Side-chain swaps in a minibinder against a nucleoside deaminase

The target is a nucleoside deaminase from Actinomycetota.

Target sequence: MPADLDAAVHRAIELAAEARAAGDHPFGALLLLNGEVVAEAVNRVNSDGDLTAHAEAMLVRRLEQSGRLAELADGIVVASTEPCPMCVGAMFWAGARHVVFGLSAARLNELTRRPGADEVGFQITATELGARATPALTVEGPRCEDDAAKVHAGFWG

Starting binder sequence: SGRRLLDEGLSDDELVREFYRVLQENSPEMADRFAERVQNPEHRKQFLIMLKALLKKLRAMGAERMADEELRRHLMTAARRFLDPPPQ

Structure prediction before any mutation:
Amino acid sequence: MPADLDAAVHRAIELAAEARAAGDHPFGALLLLNGEVVAEAVNRVNSDGDLTAHAEAMLVRRLEQSGRLAELADGIVVASTEPCPMCVGAMFWAGARHVVFGLSAARLNELTRRPGADEVGFQITATELGARATPALTVEGPRCEDDAAKVHAGFWG
Amino acid sequence: SGRRLLDEGLSDDELVREFYRVLQENSPEMADRFAERVQNPEHRKQFLIMLKALLKKLRAMGAERMADEELRRHLMTAARRFLDPPPQ
């Protein structure tokens, strides 16, 4: 069956909710290959005590540990939220070619930034960064953004 | 110094109270923010999971031989991550 990207984004959002329920940050990622979810990962920043344990990075590590990185070349990584530059780099080196995300980083920053506080983060989007890679990493989104934002309600403030 | 946090027998309540005490000694403002934030049970859970993971790592690194100032730096870093988490 062809992939339904909206359904895959909703599954990534469910993974984000699972991370939140476990006491980690609310982010999820999965690999969609030939229309099927074949690998899943969640944020483990608090559980592992590792500030780099983002969902996309954990997905890459899991695939590498199981000898399955080659699946990234033909698959679509689906993330609940726009990947940060660290994760774009990790996915690039792992051989990913396509990424789809739910919630944009811009909208996430609106949800997490305290009134009056400076914006913290990189000024480059995941789409721009991926397009500058050789070979390019196509990063597309936002998708199902209102639903993707809900999993963050009350978490950051 | 927060060395009591390295004891393995502390309850969740004892961990929160001892961490609060460390914050009070170093930054009363951060201590007030911490106390307010952990009133939310979900934030309290996030904190405890993060703190327990940190303490496990510190024990594995030989924290009993670590200088008090170094231990304090790890604890204050954890406090900042809890109070001002990066949006990731």

Every structure here is computed, and every binding outcome is inferred from those models rather than measured.

The first mutant, H43Q+I49Q+P87D, is inferior to the starting binder by the score. In helix 3, Q43 keeps only one of histidine's hydrogen bonds to the target backbone, while Q49 adds bonds to target A22 and S47. In the C-terminal tail, P87 packs against target L108 and T112, but D87 only grazes them. A charged group may suit that patch poorly, though the three swaps cannot be separated.

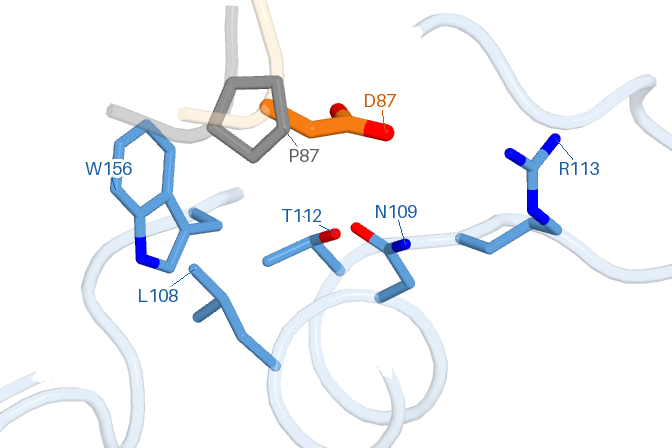
P87D near target L108, T112 and W156, with the old side chain gray, the new one orange and target residues blue. In every panel, a dashed line is a polar contact in that particular model; only those that persist from model to model count as bonds in the text.

With I49V alone, predicted binding is stronger. Isoleucine at this helix 3 position rests on target N46, whereas valine, one carbon smaller, rests on both N46 and S47. The compact side chain probably seats better, even though binder P87 loses touch with target L108. This mutant becomes the parent sequence, on which further swaps are made.

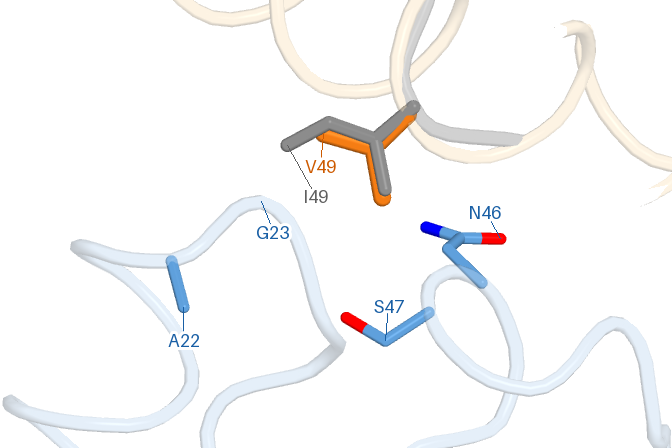
I49V beside target N46 and S47.

The predicted effect of K45Q+P85M is negative. Q45 preserves lysine's hydrogen bond to the backbone of target A21 and adds packing on G23. In the tail, M85 lies against target H25 instead of W156, while binder P87 picks up L108 and W156. The contacts give no clear explanation, although losing a rigid proline may matter.

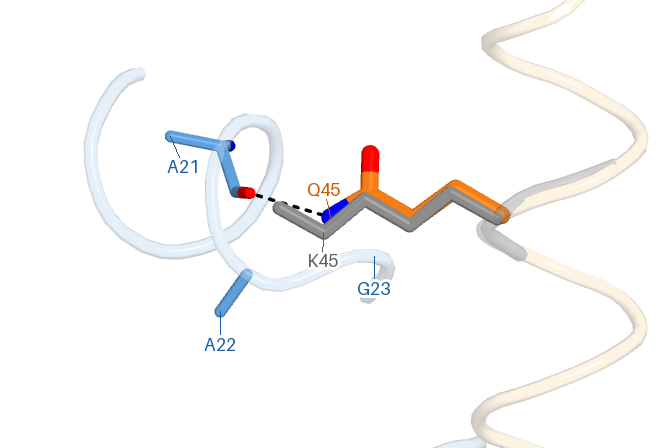
K45Q beside target A21, A22 and G23.

E42R weakens predicted binding. The helix 3 glutamate forms a salt bridge with target R20. Arginine still packs there but puts two positive charges together, so attraction presumably turns into repulsion. The parent sequence keeps E42.

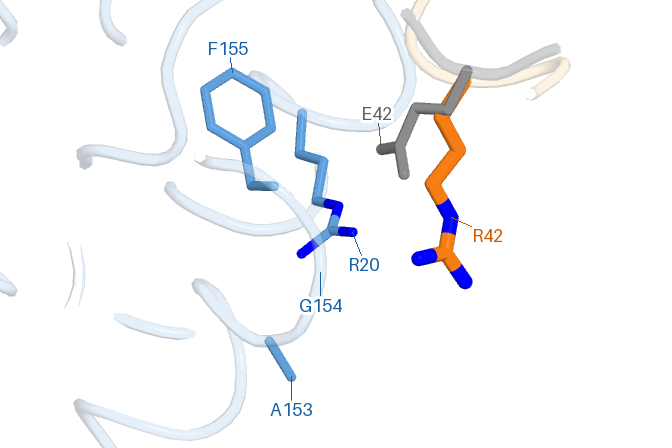
E42R next to target R20.

Q46I+P86H is superior by the score. I46 covers target G23 and F155 as glutamine does, but with a nonpolar surface that should suit an aromatic ring. In the tail, P86 only skims target H25 and W156, whereas H86 packs on V120. Binder P87 also gains target L108 and W156, binder H43 moves its backbone bond from F155 to G154, and binder Q88 loses its bond to H25. Either swap could be responsible, and both join the parent sequence.

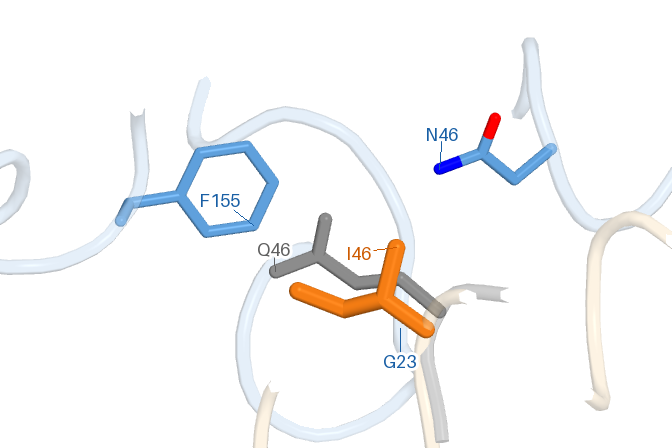
Q46I beside target G23, N46 and F155.

For V49A+A53P+K57T, predicted binding is weaker. All three lie along helix 3. A49 trades target N46 and S47 for G23, and T57 lacks lysine's hydrogen bond to the backbone of target G49. P53 makes as little contact as alanine and may distort the helix. Shorter reach and helix strain are both plausible causes.

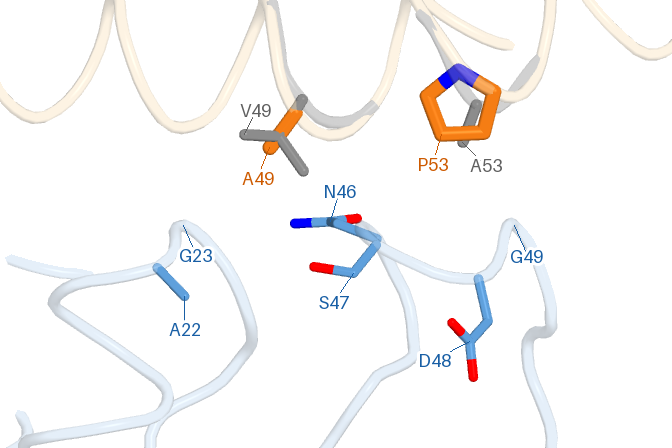
V49A and A53P near target G23, N46, S47 and G49.

D84E+P87D has a negative predicted effect. Binder D84 brushes target R114, but the longer glutamate finds no steady partner. D87 gives up proline's packing on target L108, T112 and W156, and binder P85 also comes off W156. This again suggests that aspartate fits poorly in that largely nonpolar patch, although the swap is not isolated.

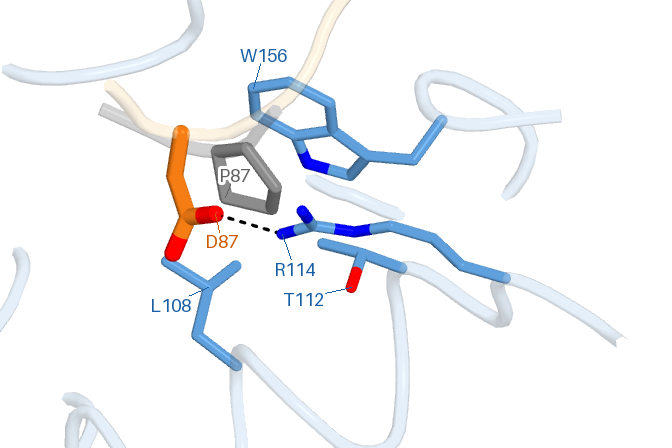
P87D near target L108, T112 and W156.

By the score, A53M is inferior. Alanine hardly reaches the target here, while methionine packs on S47 and D48. However, binder V49 loses its own contact with S47. The larger side chain may disturb a good fit one helical turn away, so added contact need not be a gain.

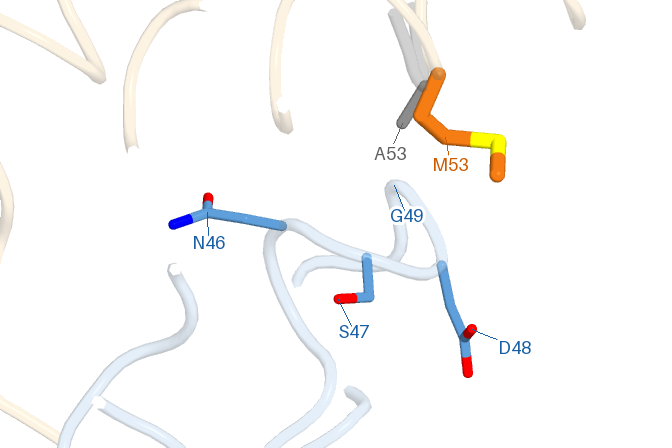
A53M beside target S47 and D48.

Predicted binding is far weaker with P85E. In the parent sequence, P85 packs on target W156 and its backbone hydrogen-bonds to R114. The mutant cannot be docked with confidence, so its contacts are unknown. Proline probably both shapes the tail and offers the tryptophan a nonpolar ring, and a flexible, charged glutamate does neither.

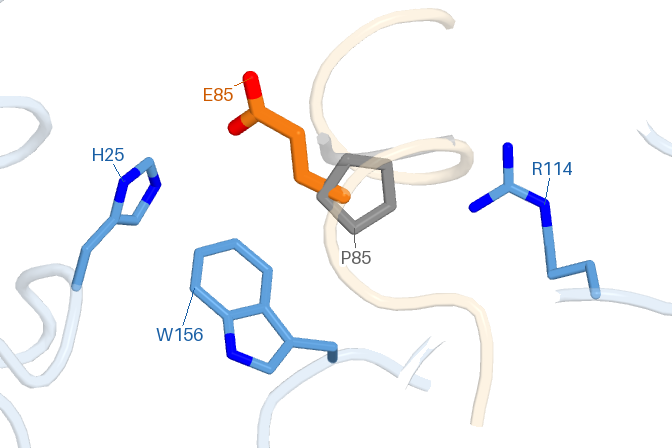
P85E laid onto the parent sequence's pose, near target H25, R114 and W156.

I46L makes the binder inferior by the score. Leucine still packs on target F155 but loses G23, and a new bond from binder R37 to the F155 backbone does not compensate. Since these side chains are isomers, shape is the likely difference: isoleucine branches closer to the backbone and covers both target residues.

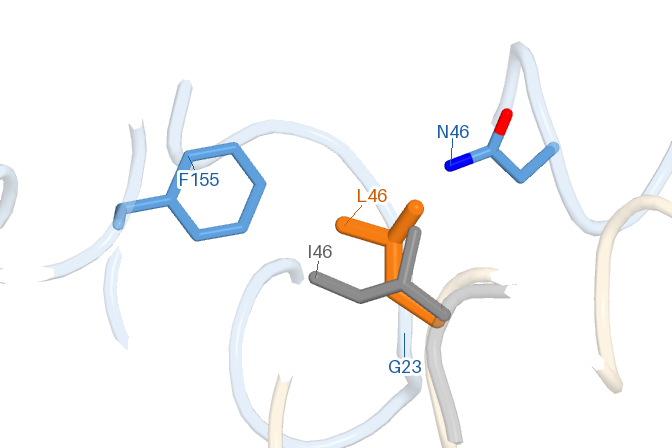
I46L near target G23 and F155.

The predicted effect of I46E+V49Y+Q88L is strongly negative. No reliable placement emerges, so only the parent sequence offers clues. The swaps put a charge where I46 meets target F155, put a bulky ring where V49 meets N46 and S47, and remove the amide of Q88, a residue that hydrogen-bonds to target H54. Any of these could contribute.

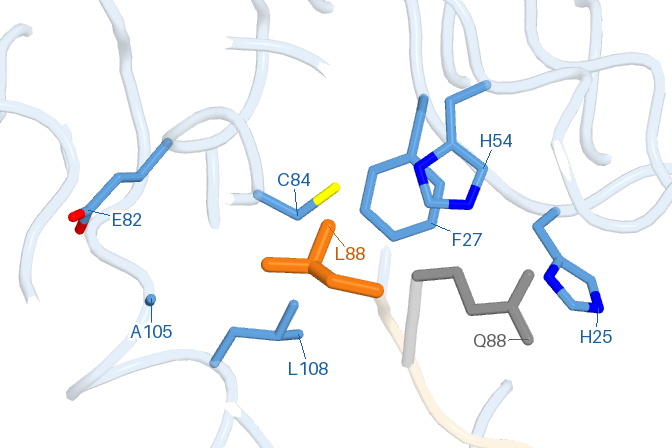
Q88L near target H25, F27, H54 and C84.

D84M+Q88K is far inferior by the score. M84 makes no lasting contact. K88 still packs on target H54 but loses the hydrogen bond to it, bonding instead to H25 and the backbone of E82. Binder H43 also lets go of target G154. Lysine may be unwelcome at this site, but the contacts do not explain so large a drop.

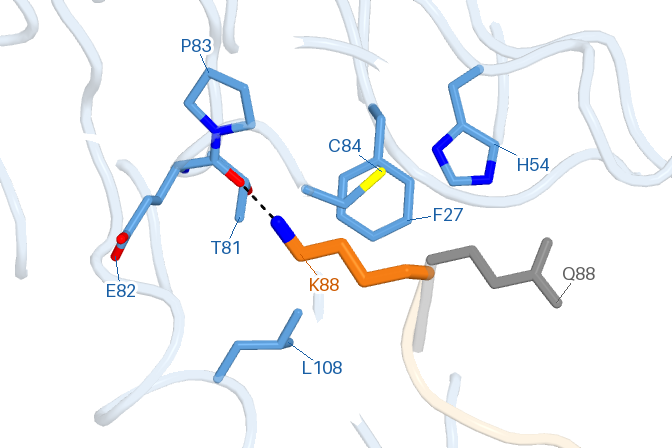
Q88K near target H54, E82 and C84.

With E42P+H43D+D84N, predicted binding is much weaker. None of the new residues holds on to the target. The salt bridge to target R20 and the hydrogen bond to G154 both disappear, as does the light touch on R114. Losing adjacent anchors on helix 3 is a likely cause, and proline may also alter the helix.

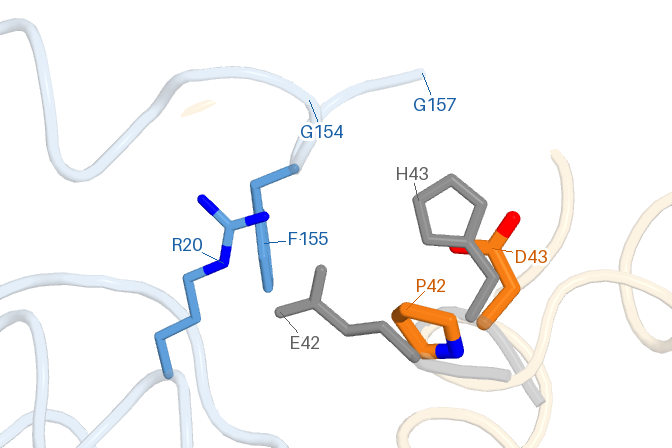
E42P and H43D near target R20, G154 and F155.

H43F+V49I+P85T has a large negative predicted effect, and the model is too uncertain to read contacts from. Phenylalanine's side chain cannot make histidine's hydrogen bond to target G154, I49 reverses an earlier favorable swap, and T85 removes the proline lying on target W156. Their separate costs are unknown.

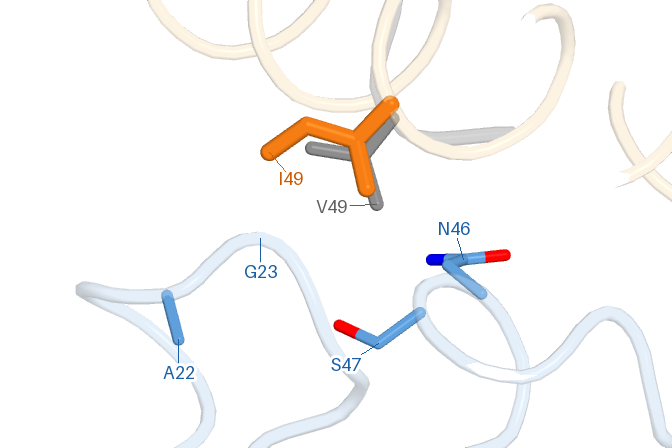
V49I near target N46 and S47.

Predicted binding is stronger for L15Q+R80E+D84F. Positions 15 in helix 1 and 80 in helix 4 have no steady target contact before or after. F84 packs on target R114, which aspartate only brushes, and binder Q88 regains its backbone bond to target H25. An aromatic face can pair well with arginine's flat, charged group, which may explain why phenylalanine engages where glutamate, methionine and asparagine do not. The other swaps could still help indirectly, and all three enter the parent sequence.

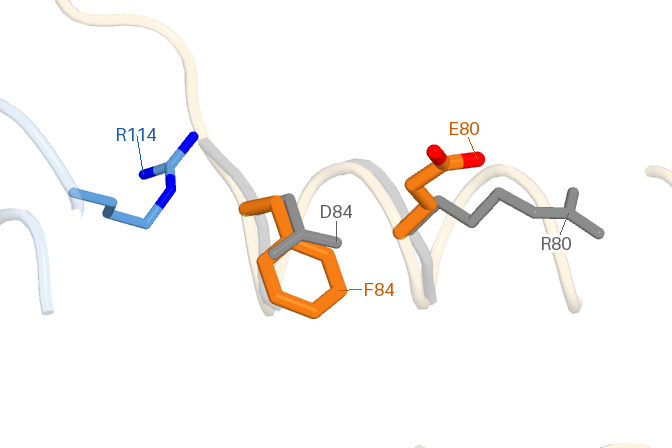
D84F and R80E, with target R114.

E42Q is inferior by the score. Glutamine is about the size of glutamate and hydrogen-bonds to target R20, but it cannot form the salt bridge. New contacts from binder H43 and K45 do not make up for this. Together with E42R, the result suggests that the negative charge itself matters.

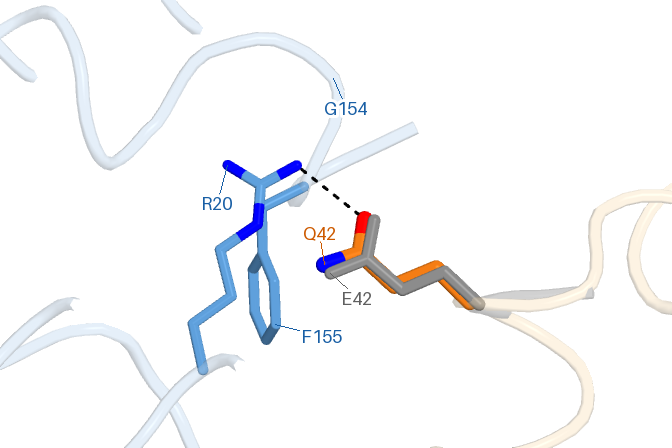
E42Q beside target R20.

A53T+P87V gives weaker predicted binding. T53 hydrogen-bonds to the backbone of target N46 and S47, and V87 keeps proline's packing on L108, T112 and W156. As with A53M, however, binder V49 loses target S47. Crowding at 53 or a looser tail could be responsible, and neither swap is kept.

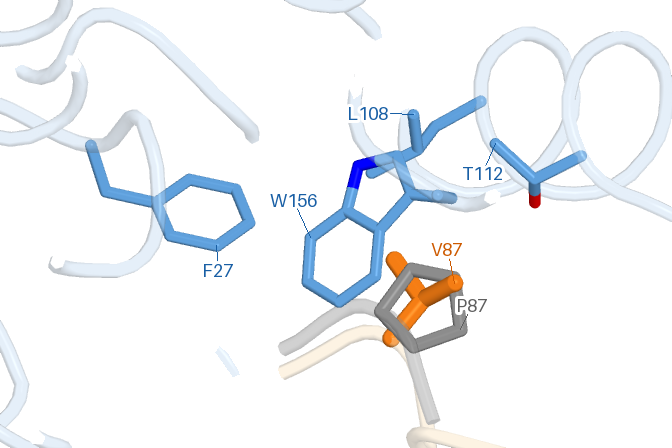
P87V beside target L108, T112 and W156.

The best design overall carries L15Q+Q46I+I49V+R80E+D84F+P86H. It is far superior to the starting binder by the score, and its interface is predicted with confidence.

Final binder sequence: SGRRLLDEGLSDDEQVREFYRVLQENSPEMADRFAERVQNPEHRKIFLVMLKALLKKLRAMGAERMADEELRRHLMTAAERFLFPHPQ

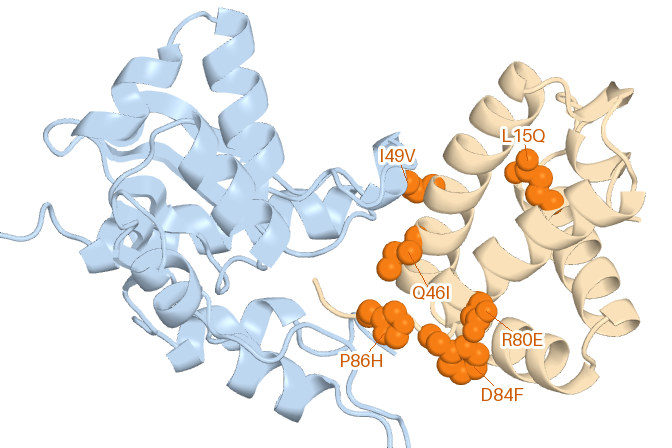
The whole final complex, with the target pale blue, the binder pale orange and side chains that differ from the start as orange spheres.

The predictions favor a binder that holds this target with helix 3 and the C-terminal tail. On the helix, they favor a negative charge at 42 for target R20, isoleucine at 46 for G23 and F155, and a compact valine at 49 for N46 and S47, with a small alanine nearby at 53. Binder H43, K45 and K57 supply hydrogen bonds to the target backbone, though none is tested alone. Binder M50 adds packing on target N46, and R81 in helix 4 adds packing on L51.

In the tail, the clearest preference is for proline at 85, against target W156. Evidence from combined swaps also supports an aromatic ring at 84 for target R114, histidine at 86 for V120, proline at 87 for L108, T112 and W156, and keeping glutamine at 88. The predictions argue against removing or reversing the charge at 42, using leucine at 46, enlarging 49 or 53, and replacing the prolines at 85 and 87, particularly with acidic residues.